Client: An exposed phenylalanine sits on a strand at the binding site of the flowering-plant L18 ribosomal protein Heart Stopper.

The target sequence is: MEPFTLDVFISKRFVSASVTHRVTCRQVAVAGTNSKDIKAVLRSRSDIPACLAIGRILAERGREGDVYTASYTRRERGKFEGKIRAVVQSLFDNGIDIKVYLD

The starting minibinder is: NLVDLSDGALLRLARSQRRYYMEQVEEVMKEGDEEDRRKMHNQVKEHLLKIKRKISERSLRRLGRRVLAQPESPAAKRMLRRVLEEVRAN

Backbone model:
């Protein structure tokens, strides 16, 4: 099992994603459209472009913490498509290998 | 076996919980609908349960007090209090 886990929170108003060390439970990197710095530079907070931007920013922040792979476990029925998939794909496209597991 | 965290380790863990989760909790309690609130409640609970499995009960209580003090709004504090009660009971 990978040493890092990806957590994604999607609401009608914002998208947030974080990388957490599986063993220590410390949050290594986080990016969300609800934060002041990211909100200031994005046109939207919860659409697909916002999800892609969050994935790119989280990948950059993850690499600063030496994260190159993380696991994501699906927990919501039918929810891997759309916004969550955009976040995961964006992370992959920006150099973080995400291994997806079904719960 | 379960670990008693030093004061420094506990503070670092609490700070990592604060940096982002508390902003999300505040936003959801202020502007989220019931589905968003349920999802946030469950996500925080699952995260804290992972921590509970690794640290002593004494350290979990100390962490809980620090986490509960972090949000500013009464609604966010009430939600976190309920989550912490559920974590301890589980």
């Amino acid at each position: 099992m990978e040493p890092f886990t990806l957590d994604v929170f999607i609401s009608k108003r914002f998208v947030s994603a974080s990388v957490t060390h599986r063993v220590t439970c410390r949050q290594v990197a986080v990016a969300g459209t609800n934060s002041k710095d990211i909100k200031a530079v994005l046109r939207s907070r919860s659409d697909i472009p916002a999800c892609l931007a969050i994935g790119r920013i989280l990948a950059e922040r993850g690499r600063e913490g030496d994260v190159y792979t993380a696991s994501y476990t699906r927990r919501e029925r039918g929810k891997f498509e759309g916004k969550i998939r955009a976040v995961v794909q964006s992370l992959f496209d920006n150099g973080i290998d995400i291994k997806v597991y079904l719960d | 076996n379960l670990v008693d965290l030093s004061d420094g380790a506990l503070l670092r863990l609490a700070r990592s919980q604060r940096r982002y989760y508390m902003e999300q909790v505040e936003e959801v309690m202020k502007e989220g609908d019931e589905e968003d609130r349920r999802k946030m409640h469950n996500q925080v609970k699952e995260h804290l349960l992972k921590i509970k499995r690794k640290i002593s009960e004494r350290s979990l209580r100390r962490l809980g007090r620090r986490v509960l003090a972090q949000p500013e709004s009464p609604a966010a504090k009430r939600m976190l209090r309920r989550v912490l009660e559920e974590v301890r009971a589980n």

Consultant: That is target Phe14, facing two binder helices. None of these binders has been made or tested, so all structures and binding effects are predictions. Each trial is compared with the baseline, the best design so far.

Client: Binder Glu31, in the first helix, rests against target Arg13 and shares a backbone hydrogen bond with it. What happens with Glu31 to His?

Consultant: Predicted binding stays about the same, so the baseline stands. Histidine keeps the packing without the hydrogen bond, suggesting that bond is dispensable here.

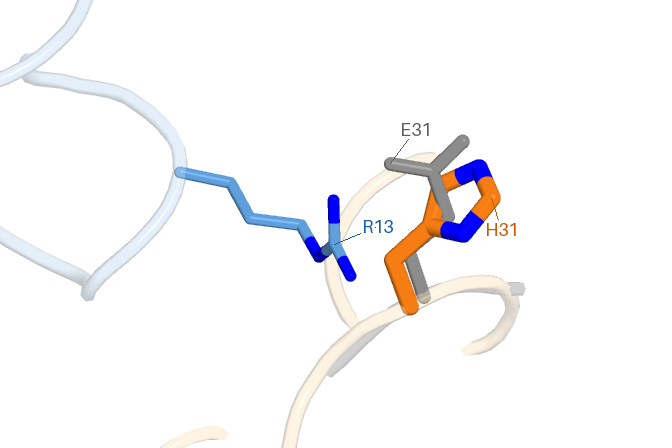
Glu31 to His beside target Arg13, with the old side chain gray, the new one orange and the target blue. Dashes in these pictures mark polar contacts in a single prediction; the text follows the consensus of the predictions, so the two can differ.

Client: Binder Glu23 only grazes target Asn34 and Ser35. What's the effect of Glu23 to Leu?

Consultant: Neutral, as modelled, and it isn't kept. Leucine also just brushes them, probably burying too little surface to matter.

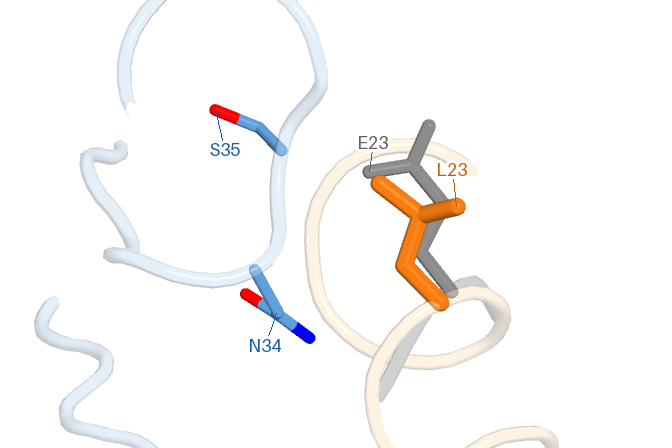
Glu23 to Leu beside target Asn34 and Ser35.

Client: Binder Ser16 touches target Gln27, and binder Asp36, in the second helix, touches target Ser11. Is Ser16 to Arg with Asp36 to Glu worth pursuing?

Consultant: No, it's predicted to bind worse. No reliable pose emerges. The longer side chains may crowd the interface, but neither can be singled out.

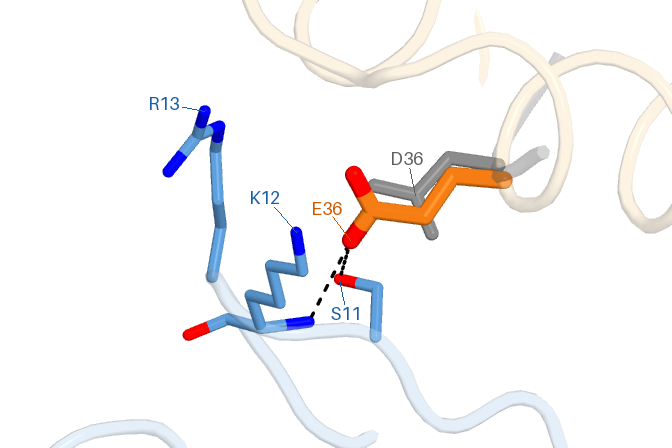
Asp36 to Glu beside target Ser11, Lys12 and Arg13.

Client: Binder Val28, in the first helix, lies against target Phe9 and Phe14. What does Val28 to Tyr do?

Consultant: Predicted binding increases, and this becomes the baseline. Tyrosine meets both rings and reaches target Asn34, so its larger surface may help. The pose also shifts, bringing binder Leu13 against target Arg26.

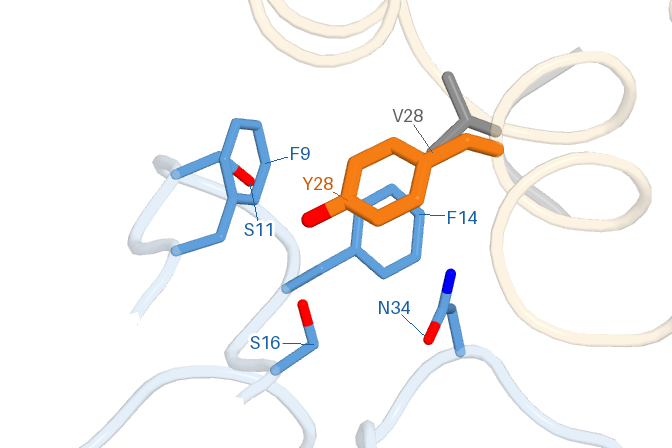
Val28 to Tyr near target Phe9, Phe14 and Asn34, with the old binder laid onto the new pose.

Client: Binder Gln24 now touches target Val30 and hydrogen-bonds to target Asn34. What's the effect of Gln24 to Ile?

Consultant: Positive, by prediction, and it's carried forward. Isoleucine sits against target Ser16 and Val30. A branched hydrophobic side chain probably fits this strand surface better than a flexible amide.

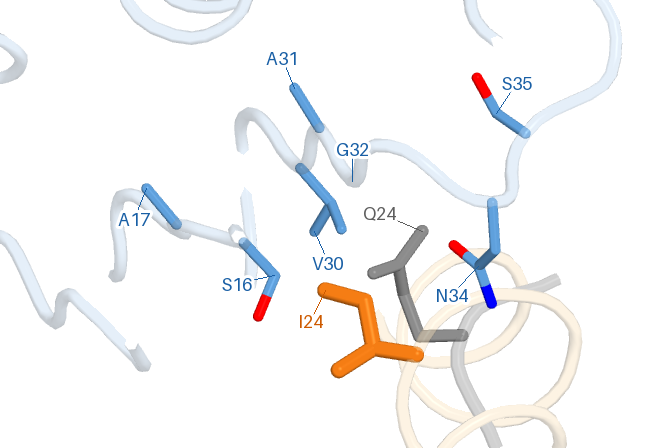
Gln24 to Ile near target Ser16, Val30 and Asn34.

Client: Binder Arg19 contacts target Val30 and the like-charged Arg61, while binder Tyr20 covers target Gln27 and Val30. Is Arg19 to Met with Tyr20 to Phe worthwhile?

Consultant: No, computed binding is far worse. Methionine keeps target Val30, while phenylalanine touches target Phe9 and Gln27. Losing the polar groups may outweigh any relief from charge repulsion, though their roles aren't separated.

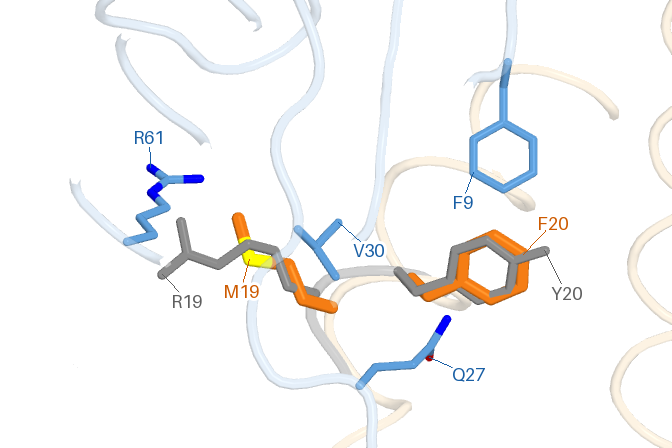
Arg19 to Met and Tyr20 to Phe near target Phe9, Gln27, Val30 and Arg61.

Client: Binder Tyr28 now touches target Phe14 and hydrogen-bonds to the backbone of target Phe9. Binder Lys39, in the second helix, scarcely reaches target Ile10. What happens with Tyr28 to Val plus Lys39 to Leu?

Consultant: Predicted binding increases greatly, and both enter the baseline. Valine still meets target Phe14, leucine settles against target Phe9 and Ser11, and binder Lys50 gains a salt bridge to target Asp7. Leucine covering an aromatic ring is a plausible reason, but neither substitution is isolated.

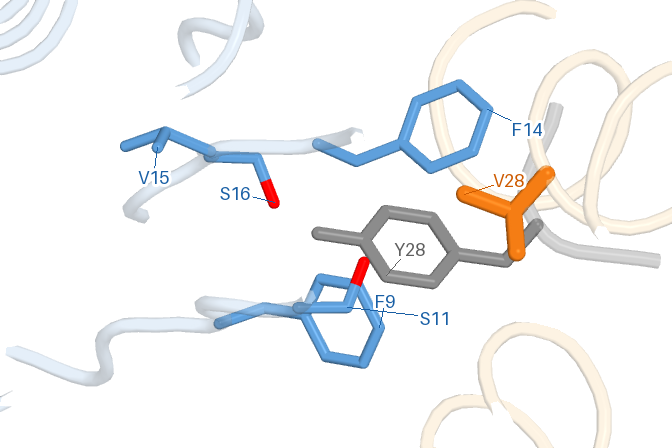
Tyr28 to Val near target Phe9, Ser11 and Phe14.

Client: Binder Glu31 has its backbone hydrogen bond with target Arg13 and now a salt bridge to target Arg45. Binder Gly32, in the loop, skims target Arg13 and Phe14. What's the effect of Glu31 to Gln with Gly32 to Ser?

Consultant: Strongly negative in the model. Glutamine hydrogen-bonds to target Arg13 and touches target Phe14, while serine finds no lasting partner. The lost salt bridge or reduced loop flexibility could be responsible.

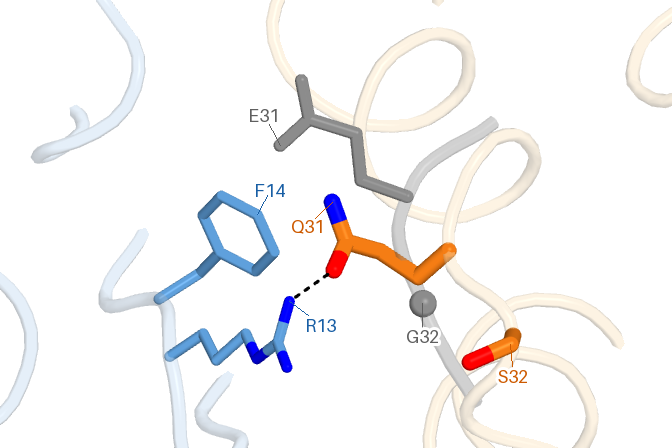
Glu31 to Gln and Gly32 to Ser beside target Arg13 and Phe14, with the old binder laid onto the new pose.

Client: Binder Leu13 lies against target Cys25 and Arg26, and binder Arg19 against target Val30. Is Leu13 to His with Arg19 to Ser worth pursuing?

Consultant: No, expected binding is weaker. Histidine instead contacts target Val28, Arg61, Glu64 and Gly65, and serine holds nothing steadily. Together they seem to dislodge the first helix from its target loop.

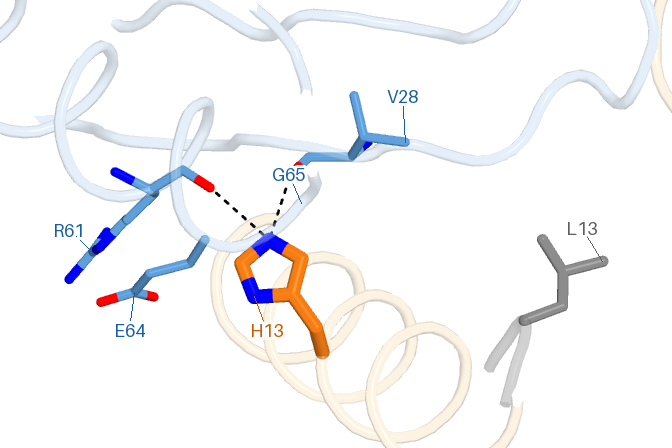
Leu13 to His near target Val28, Arg61, Glu64 and Gly65, with the old binder laid onto the new pose.

Client: Binder Gln17 touches target Gln27, on the loop that binder Leu13 also contacts. What happens with Leu13 to Asn plus Gln17 to Arg?

Consultant: Predicted binding drops sharply. In a shifted pose, asparagine hardly reaches the loop, while arginine pairs with target Asp7 and hydrogen-bonds to target Thr20. Those polar contacts apparently can't replace the lost packing.

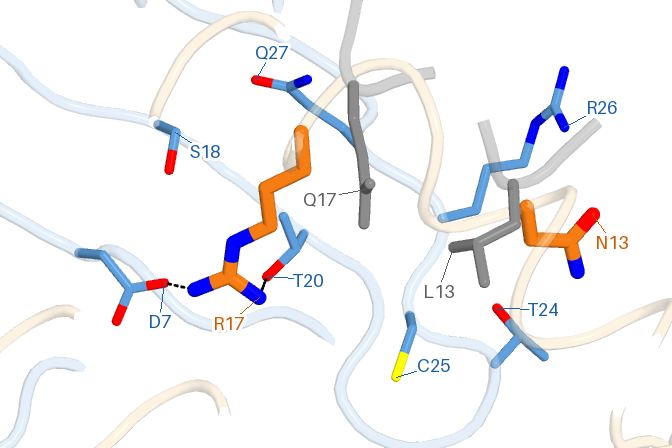
Leu13 to Asn and Gln17 to Arg near target Asp7, Thr20, Cys25, Arg26 and Gln27.

Client: Binder Glu27 touches target Phe14 and Asn34 and forms salt bridges with target Lys39 and Arg45. What's the effect of Glu27 to Asp?

Consultant: About neutral, by prediction, so glutamate stays. The shorter acid loses target Lys39 but keeps its other partners, which seem sufficient.

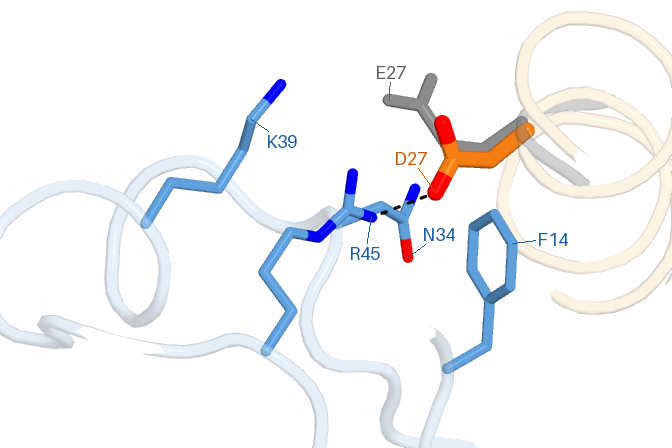
Glu27 to Asp near target Phe14, Asn34, Lys39 and Arg45.

Client: Binder Tyr20 covers target Gln27 and Val30, while binder Glu35 has no consistent contact. Is Tyr20 to Gln with Glu35 to Leu worthwhile?

Consultant: No, modelled binding is much weaker, and the binder can't be placed confidently. Losing the ring's broad surface is a plausible cause, though the leucine may contribute.

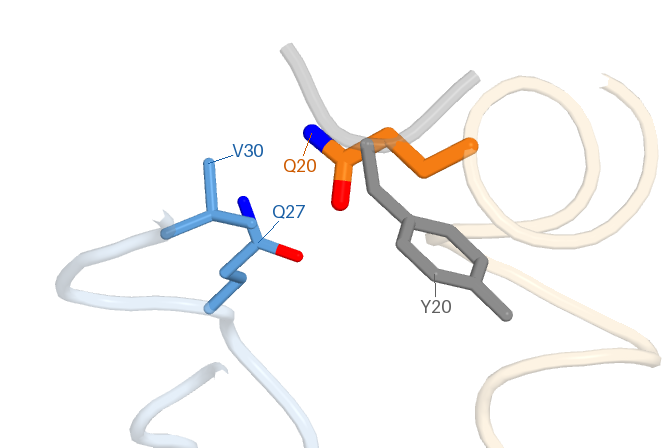
Tyr20 to Gln beside target Gln27 and Val30.

Client: Binder Ser16 nestles against target Arg26 and Gln27, hydrogen-bonding to the latter's backbone. Binder Asp36 hydrogen-bonds to target Ser11 and touches target Phe14. What happens with Ser16 to Glu plus Asp36 to Glu?

Consultant: Computed binding falls steeply. Binder Glu16 keeps the hydrogen bond, but binder Glu36 moves to target Lys12 and Arg13, forming a salt bridge with the arginine. Binder Leu13 loses its packing, so extra length at either position may displace the helices.

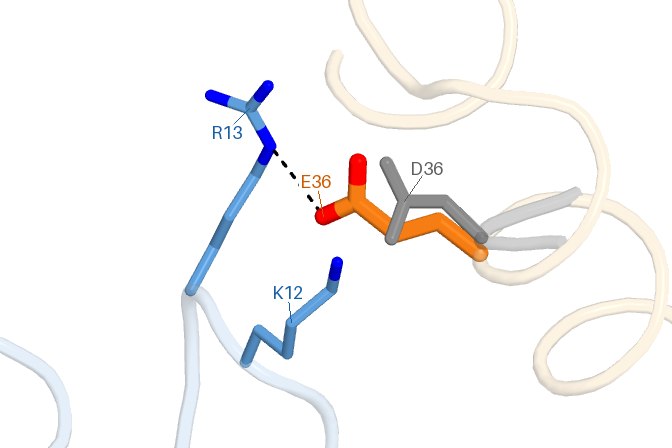
Asp36 to Glu beside target Lys12 and Arg13, with the old binder laid onto the new pose.

Client: What's the effect of Asp36 to Gly alone, at that contact with target Ser11 and Phe14?

Consultant: Strongly negative, as predicted, with no dependable pose. Glycine removes the hydrogen-bonding side chain and may also loosen the helix.

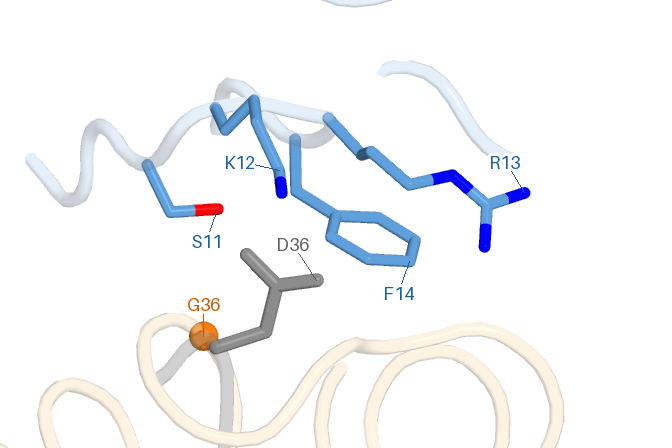
Asp36 to Gly near target Ser11 and Phe14, with the variant laid onto the baseline pose.

Client: Is Asp36 to Ser, at the same contact, worth pursuing?

Consultant: No, it's predicted to bind far worse, and its placement is also uncertain. A small hydroxyl seems unable to replace aspartate's reach and charge.

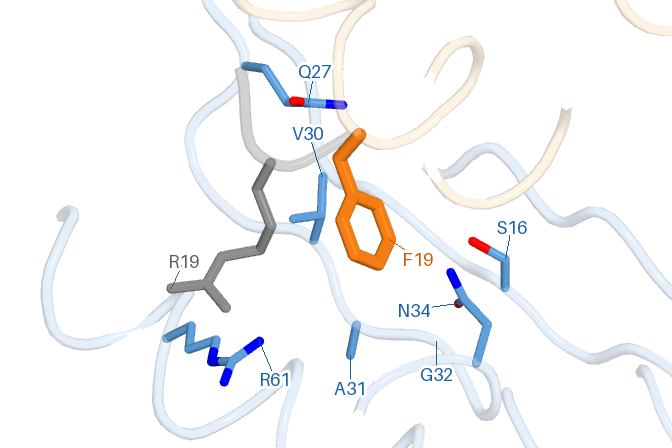
Asp36 to Ser near target Ser11 and Phe14, with the variant laid onto the baseline pose.

Client: Binder Arg19 rests on target Val30, near target Arg61. What happens with Arg19 to Phe?

Consultant: Expected binding decreases greatly. Phenylalanine keeps target Val30, but the pose shifts and binder Arg12 and Leu13 leave target Arg26. Arginine may help position the helix, consistent with the methionine and serine variants, though its own contacts don't explain how.

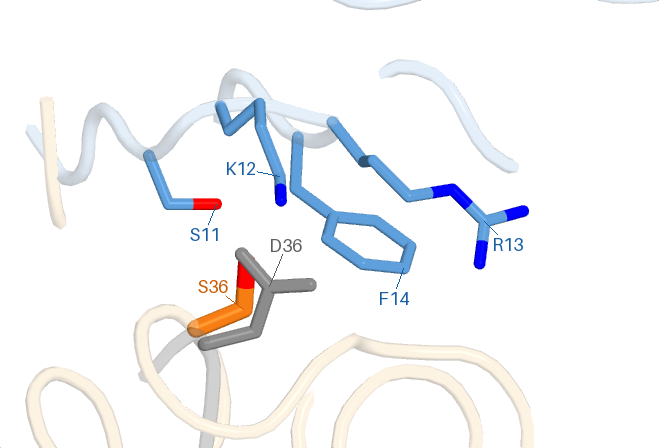
Arg19 to Phe near target Val30 and Arg61.

Client: Binder Asp33, in the loop, has no stable target contact in the baseline. What's the effect of Asp33 to Val?

Consultant: Strongly negative in the prediction. Valine touches target Arg13, while distant contacts with target Arg26 and Gln27 are lost. Aspartate may support the turn that aligns the helices.

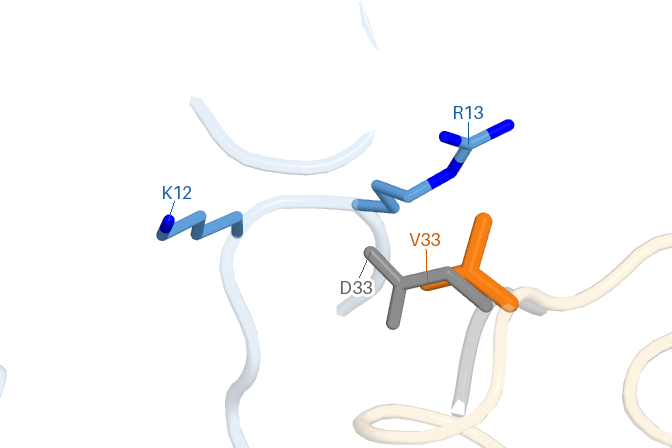
Asp33 to Val beside target Lys12 and Arg13.

Client: Which design is best overall?

Consultant: The one carrying Gln24 to Ile and Lys39 to Leu, with binder Val28 restored. It's predicted to bind far better than the start, through a confidently modelled interface.

Its sequence is: NLVDLSDGALLRLARSQRRYYMEIVEEVMKEGDEEDRRLMHNQVKEHLLKIKRKISERSLRRLGRRVLAQPESPAAKRMLRRVLEEVRAN

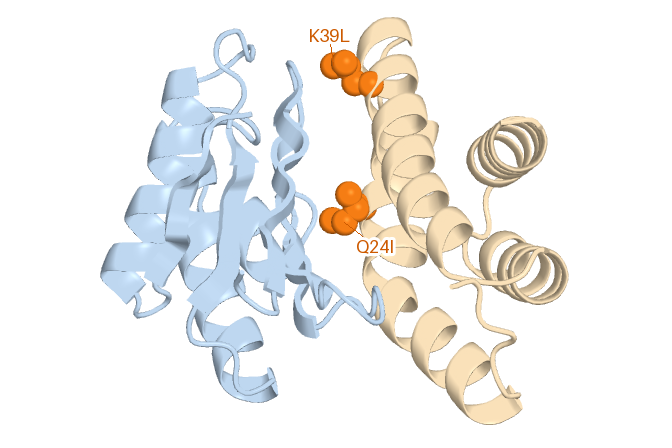
The final complex, with the target pale blue, the binder pale orange, and binder Ile24 and Leu39 as orange spheres.

Client: What does this target want from a binder?

Consultant: The predictions favor a hydrophobic center over the strands: binder Ile24 on target Ser16 and Val30, binder Val28 on target Phe14, and binder Leu39 and Met40 on target Phe9. Tyrosine also suits binder position 28 in an earlier background. Alongside, they favor binder Asp36 at target Ser11 and an acid of either length at binder position 27, facing target Arg45.

They also favor keeping binder Arg19 and Asp33 and, on evidence from paired substitutions only, binder Leu13, Ser16, Gln17, Tyr20 and the Glu31–Gly32 pair. They disfavor resizing binder Asp36, replacing binder Arg19 merely because a like charge is nearby, and gaining salt bridges at the cost of packing against the target loop from Cys25 to Gln27.